# Editing a minibinder against a DUF1330 domain-containing protein

The target was a bacterial DUF1330 domain-containing protein, possibly represented here by a single domain.

Target sequence: MPKGYLVGHFTLTDKARFMGEYGTKVVAILEECGGKVLVRGGPVAYREGETADIEVVVEFPDSEAAQQCLQSEAYRAIKAGRTDNSSGRLVIVDGV

Its site comprised a helical face running from K15 to E32, the strand residues L12, R40, D53 and I54, and a loop from G41 to P43. The binder was an 85-residue helical miniprotein.

Starting sequence: GNFLDKFSKEELLYILKYVVKNYKEDDELFEKFMDQILSKEDYLEIAEEAVEWADEQGGNVTMNEVFEKEKELMIERAYEIIENR

Co-folded model of the target and the binder:
């Protein structure tokens, strides 16, 4: 079974609120769901196309685990910290 | 609150030192402990300080580095709170 990947590309419209309401708290939630944070705002070695302030990649045992994590009560409680303070994309995709 | 009242100052400092020493291996424990110590207002103030620090660095700071600075500030605030009990 392929792993599941939560992939995010966000432009932060309020960096401090994004961090304080979402970014700092979400890692523990993702890990509790079986997620492993592989990329979180590290330096960008190459960029082409639309830019973002932060790139995020989280690996899960499968895409269903990632979906269940985003549907969890713990994640829903902090989701507004991301959606109110950033724009961009968040997707869940299968690995190879 | 109730968590802070269950332990002596010395015990809280011991736990904080353990959490600080091990946070790279156990981020969940770090976050759960900090949630018992820091208020919502503390988290926002700390995040604001980390962003201000990043701005002072001239724009060559990654978001990962801002998050690391935030953790340093969280640790400092936790020590201050515990020491002032």
């Amino acid at each position: 079974m392929p792993k599941g990947y939560l992939v995010g590309h966000f432009t932060l419209t309020d960096k401090a609120r994004f961090m304080g309401e979402y970014g700092t708290k979400v890692v523990a939630i993702l890990e509790e769901c079986g997620g492993k944070v592989l990329v979180r705002g590290g330096p960008v070695a190459y960029r082409e196309g639309e830019t973002a302030d932060i790139e995020v990649v989280v690996e899960f045992p499968d895409s269903e685990a990632a979906q269940q994590c985003l549907q969890s009560e713990a994640y829903r409680a902090i989701k507004a910290g991301r959606t109110d303070n950033s724009s961009g994309r968040l997707v869940i995709v299968d690995g190879v | 609150g109730n968590f802070l009242d269950k332990f002596s100052k010395e015990e809280l400092l011991y736990i904080l030192k353990y959490v600080v020493k091990n946070y790279k291996e156990d981020d969940e424990l770090f976050e759960k402990f900090m949630d018992q110590i820091l208020s919502k207002e503390d988290y926002l103030e700390i995040a604001e300080e980390a962003v201000e620090w990043a701005d002072e660095q001239g724009g060559n700071v990654t978001m990962n580095e801002v998050f690391e600075k935030e953790k340093e500030l969280m640790i400092e605030r936790a020590y201050e709170i515990i020491e002032n009990r």

All structures and changes in binding were computed, and none was checked by measurement. Each candidate was made from, and compared with, the baseline, meaning the best design up to that point. Edits always refer to the binder.

## 1. E28R, V51L and F67R

Together, E28R, V51L and F67R greatly weakened predicted binding. Binder E28 had lain near the like-charged target E32, V51 against target K15 and A16, and F67 against target M19, G23 and R40. Arginine at 67 may have been repelled by that R40, but no reliable complex emerged, and the edits could not be separated.

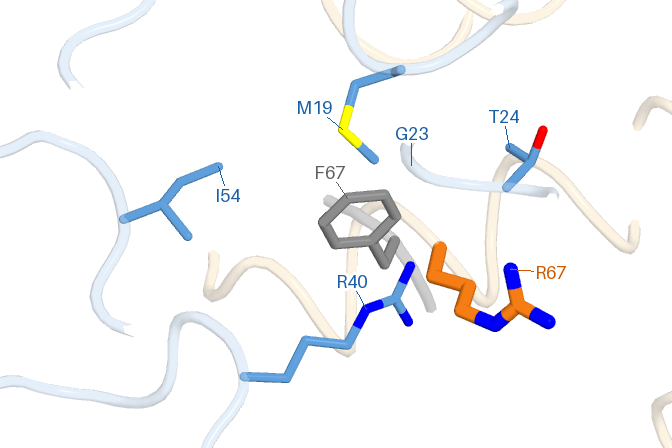
F67R near target M19, G23 and R40, with the old side chain gray, the new one orange and target residues blue. Only one of the repeated predictions is pictured each time, with dashes for its possible hydrogen bonds; the text counts only contacts that most of the models share.

## 2. A50G

A50G, in binder helix 3, strongly disfavored modelled binding and left no dependable pose. The alanine had only grazed target M19, so lost contact explained little. Glycine favors helices much less than alanine does and may have loosened this one.

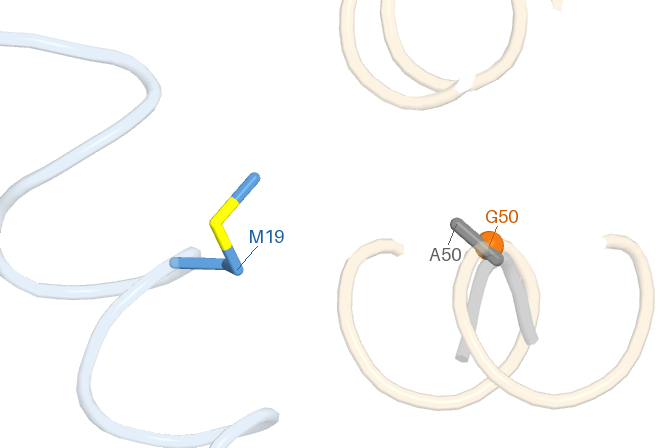
A50G beside target M19.

## 3. E31L and F67A

The predicted interface with E31L and F67A was far poorer than the baseline's, and the binder could not be placed with confidence. Binder E31 had rested on target A28. Alanine at 67 probably left the surface around target M19, G23 and R40 uncovered, although neither edit was tested alone.

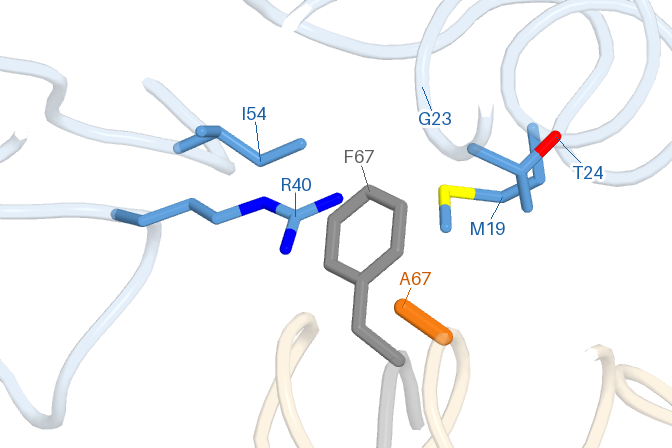
F67A with target M19, G23 and R40.

## 4. E28I

With E28I installed, the design was predicted to be a better binder, and it became the baseline. The glutamate in helix 2 had faced target E32, whereas isoleucine packed on target A28, E31 and E32. Binder D27 also gained contact with target E31. The edit probably helped by exchanging charge repulsion for nonpolar packing.

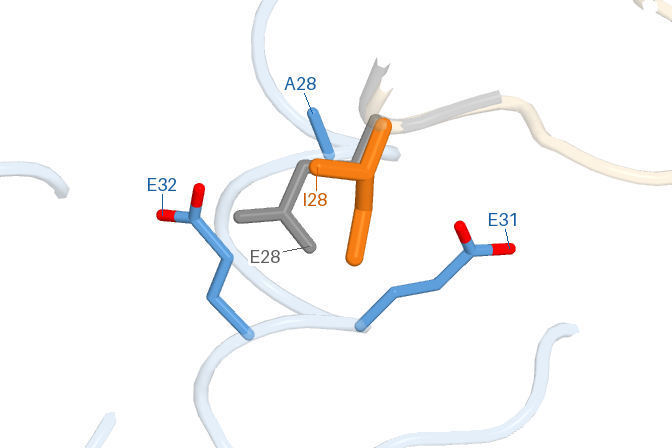
E28I against target A28, E31 and E32.

## 5. Y43I, M63R and M74S

When Y43I, M63R and M74S were tried, modelled binding dropped sharply and no credible pose remained. Binder Y43 had touched target T24 and K25, and M74 had touched target T24. Binder M63 had nestled among target L12, M19 and I54 while hydrogen-bonding to target G41 through the backbone. A charge in that hydrophobic patch was a plausible, though unproven, cause.

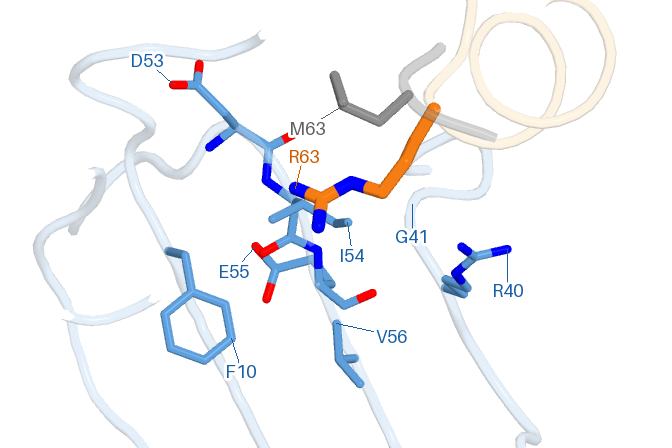
M63R laid onto the earlier design's pose, near target F10, R40, G41, D53 and I54.

## 6. L44T, F67Q and E70L

With L44T, F67Q and E70L, predicted binding deteriorated greatly. The pose shifted, and binder positions 44 and 67 lost their hold on target R17 and on target M19, G23 and R40, respectively. Binder E70 had hydrogen-bonded to target T24, whereas leucine lay on target M19 and G20. New salt bridges, from binder E31 to target R40 and binder K32 to target E31, apparently did not compensate.

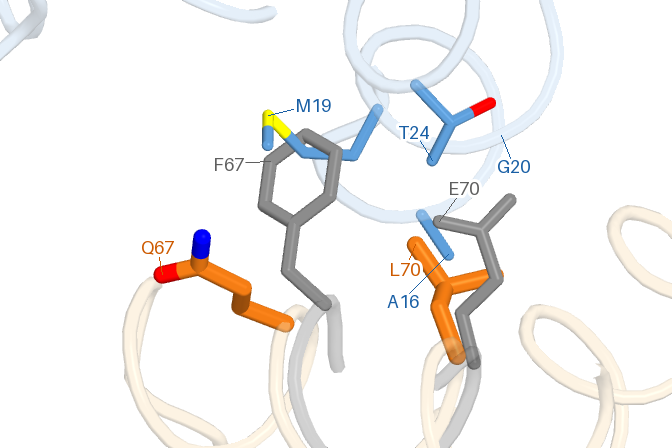
E70L and F67Q near target A16, M19, G20 and T24, with the old binder laid onto the new pose.

## 7. F67D

F67D, in binder helix 4, severely weakened predicted binding, leaving the pose unresolved. Although aspartate could in principle pair with target R40, it was probably too short and too costly to desolvate to replace the ring over target M19 and G23.

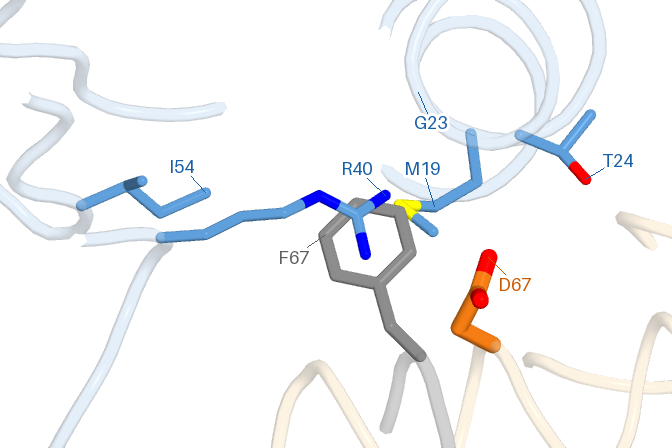
F67D facing target M19, G23 and R40.

## 8. E48F and E70P

E48F with E70P heavily disfavored computed binding, and no trustworthy complex formed. Binder E48 had contacted target A16, and E70 had contacted target M19 and T24. Proline, which lacks a backbone amide hydrogen, may have disrupted helix 4, though the bulky phenylalanine could also have contributed.

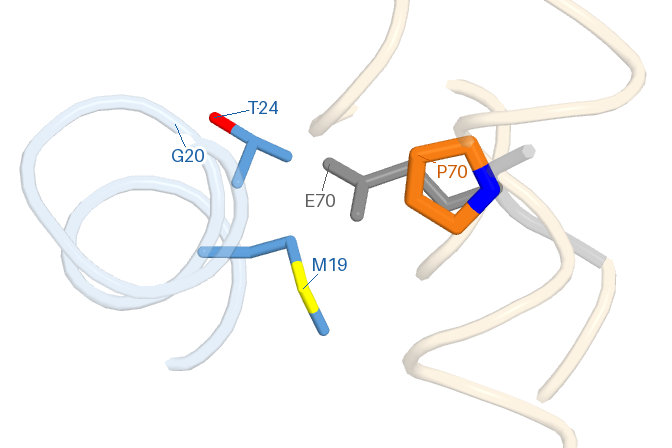
E70P near target M19, G20 and T24.

## 9. I28H and F67Q

The modelled interface with I28H and F67Q was much worse than the baseline's. Both edits put polar groups in place of nonpolar packing, at target A28, E31 and E32 and at target M19, G23 and R40, respectively. With no settled pose, their shares of the loss remained unknown.

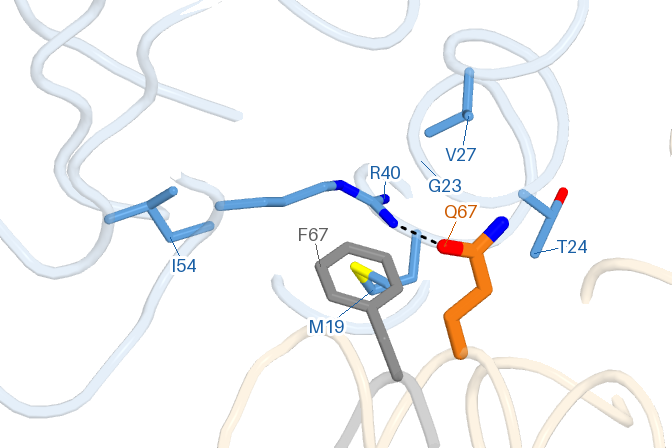
F67Q among target M19, G23, R40 and I54.

## 10. E31Q and E70I

Carrying E31Q and E70I, the binder was expected to be superior, and both edits entered the baseline. Binder Q31 still touched target A28, though no longer K25. Binder I70 gave up the hydrogen bond to target T24 but kept packing on it and on M19.

Binder A47 gained target M19 and F67 gained target I54, while binder M63 lost target L12 and M74 lost target T24. Removing two charges from the interface may have eased its burial, but neither edit could be credited alone.

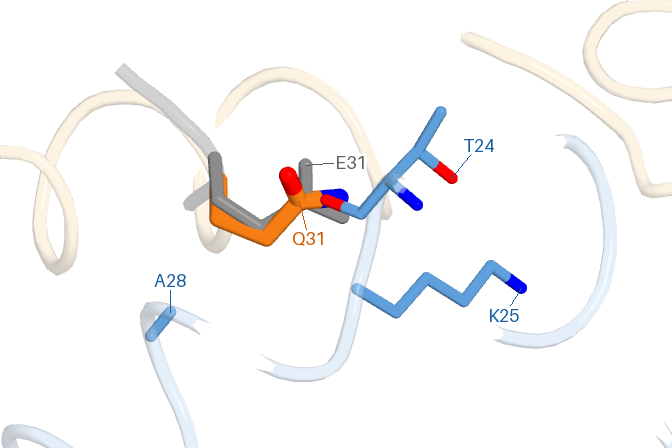
E31Q beside target T24, K25 and A28.

## 11. Y43D, N64H and F67Q

On trying Y43D, N64H and F67Q, modelled binding held about steady, and the baseline was kept. Binder D43 traded packing on target T24 and K25 for a salt bridge with K25. Binder H64 lost a hydrogen bond to target R40, while Q67 made one and still packed on target M19 and R40. These polar contacts may have offset the loss of both rings, so phenylalanine at 67 was replaceable in this context.

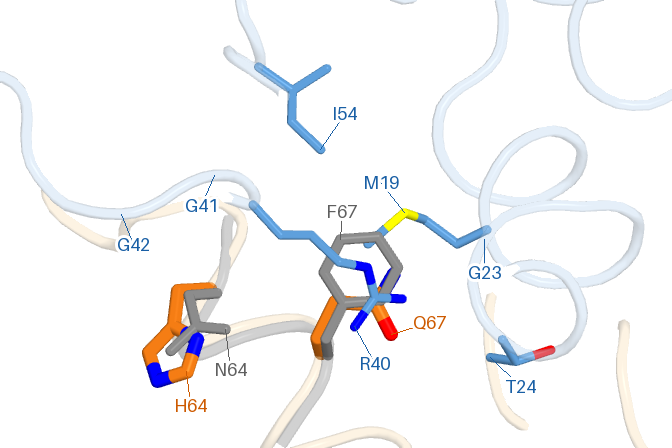
F67Q and N64H around target M19, R40 and G41.

## 12. Q31R and L44R

For Q31R with L44R, predicted binding fell far below the baseline. Binder R31 hydrogen-bonded to the backbone of target T24 but came close to target R40. Binder R44 lost the leucine's packing on target A16 and R17, and binder Y43 and E48 slipped off target K25 and A16. Added positive charge near the target's arginines probably hurt.

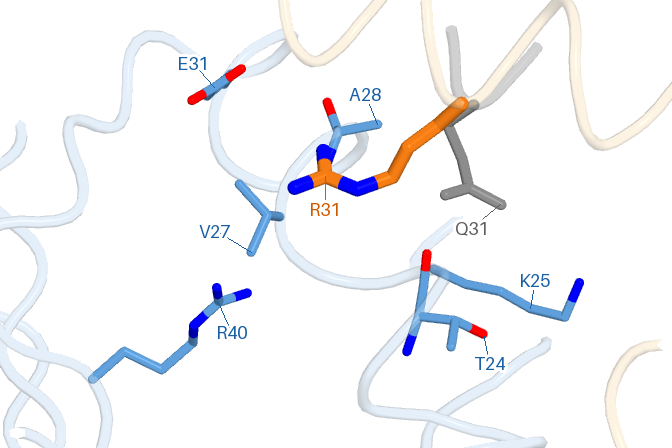
Q31R near target T24, A28 and R40.

## 13. E48L

E48L left predicted binding essentially as it was and was not retained. Leucine touched target A16 just as glutamate had, suggesting that extra hydrophobicity had little to offer there.

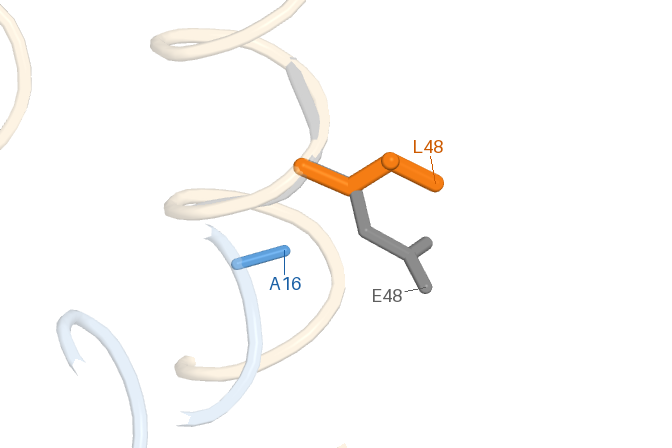
E48L beside target A16.

## 14. T62S and N64D

T62S with N64D had a roughly neutral influence on computed binding, and the baseline stood. Binder S62 kept target P43 but lost G42. Binder D64 turned the hydrogen bond to target R40 into a salt bridge and preserved the backbone bond to target G41. Either both effects were small or they cancelled.

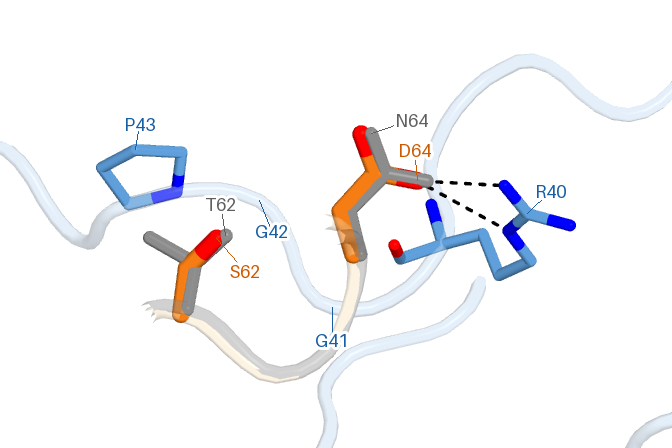
N64D and T62S along target R40, G41, G42 and P43.

## 15. Y43R

The predicted interface with Y43R was worse than the baseline's. Tyrosine had packed on target T24 and K25. Arginine hydrogen-bonded to T24 and still touched K25, but brought a like charge beside it. Repulsion was the likely cost, consistent with aspartate having been tolerated here in candidate 11.

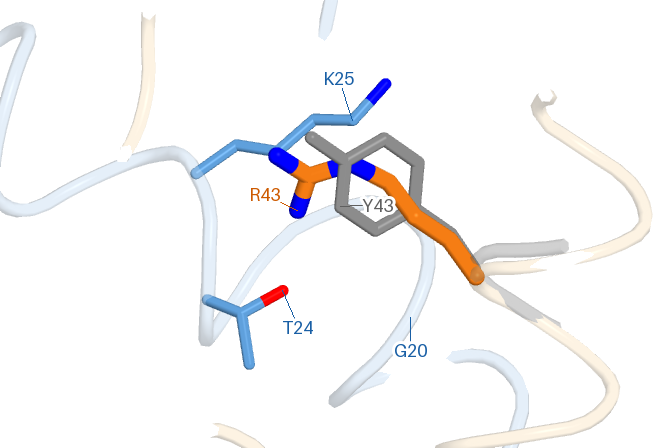
Y43R next to target T24 and K25.

## 16. N2D, E25D and D27E

With N2D, E25D and D27E in place, the design was predicted to bind better and became the baseline. Binder loop positions 2 and 25 made no lasting target contact before or after. Binder E27 packed on target V27 as well as E31, without the close charge opposition of D27, and binder M63 regained target L12. The longer side chain may have helped, but its effect was not isolated.

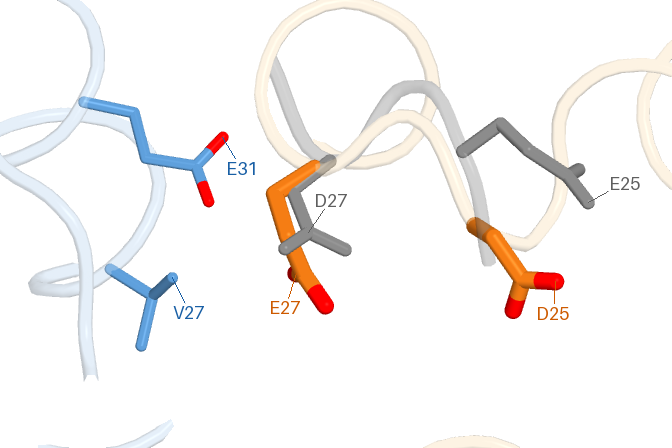
D27E and E25D, shown with target V27 and E31.

## 17. I28V and K32R

When I28V and K32R were tried, modelled binding barely moved, and neither was adopted. Binder V28 covered target E31 and E32, as isoleucine had, and also touched target A28. Binder R32 preserved the lysine's salt bridge with target E32, so the chemistry was largely conserved.

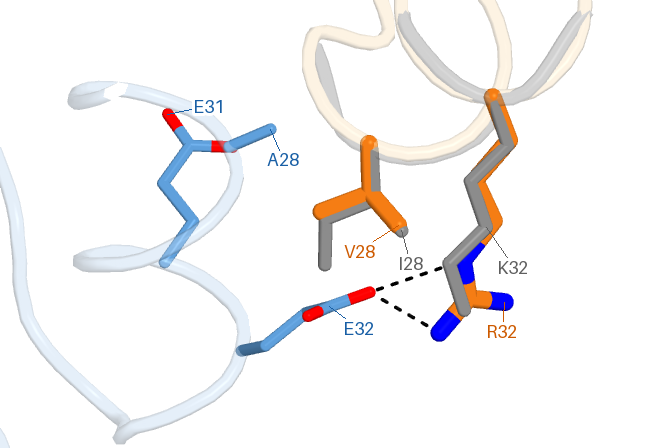
I28V and K32R against target A28, E31 and E32.

## 18. I28V and E48S

With I28V and E48S, predicted binding persisted about unchanged, as did the baseline. Valine again packed on target A28, E31 and E32, while serine hardly reached target A16. As with E48L, the side chain at binder position 48 appeared to matter little.

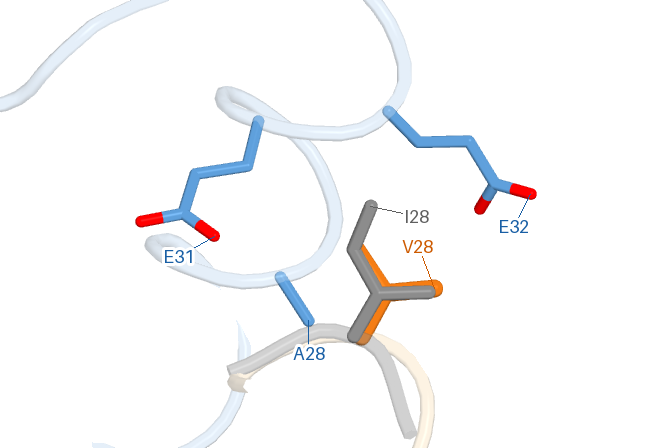
I28V with target A28, E31 and E32.

## 19. A47N and V66W

A47N and V66W together greatly weakened predicted binding and yielded no convincing pose. Binder A47 had fitted against target A16 and M19, and V66 against the same M19. Larger side chains probably crowded this methionine, though either edit could have been responsible.

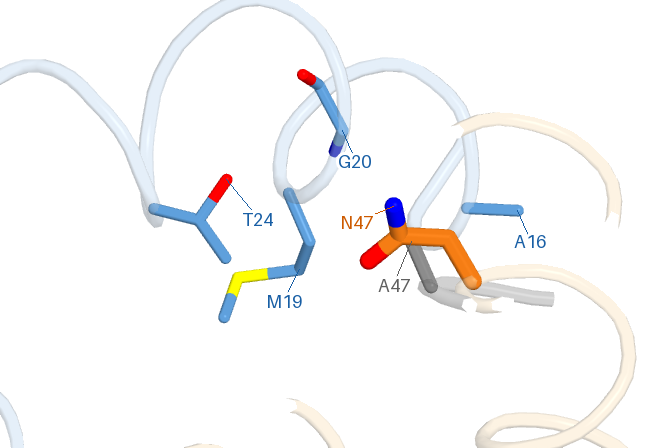
A47N near target A16, M19, G20 and T24.

## The final design and the target's preferences

The best design was candidate 16, which carried N2D, E25D, D27E, E28I, E31Q and E70I. It was predicted to bind far better than the start, with a confidently modelled interface.

Final sequence: GDFLDKFSKEELLYILKYVVKNYKDDEILFQKFMDQILSKEDYLEIAEEAVEWADEQGGNVTMNEVFEKIKELMIERAYEIIENR

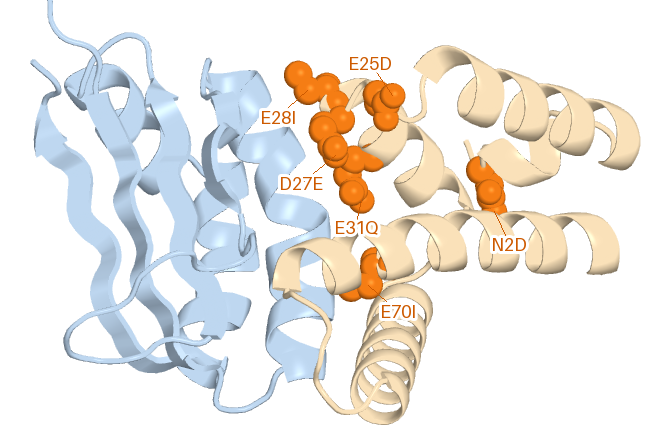
The final complex, with the target pale blue, the binder pale orange and side chains that differ from the start as orange spheres.

The predictions favored a nonpolar cluster around target M19, built from binder A47, M63, V66, F67 and I70, with alanine retained at 50 and L44 against target R17. Binder M63 and N64 secured the edge through backbone hydrogen bonds to target G41. Near target E31 and E32, the models favored isoleucine or valine at binder 28, and the best design placed E27 and a neutral Q31 alongside.

Salt bridges joined binder K32, D35 and E68 to target E32, K25 and R40, respectively. Binder position 48 was permissive, and 62 and 64 accepted conservative edits.

The predictions argued against glycine at binder 50, aspartate at 67 and arginine at 43. Evidence from combined edits also cautioned against proline in helix 4, added bulk at 47 and 66, and arginine at 31, 44, 63 or 67.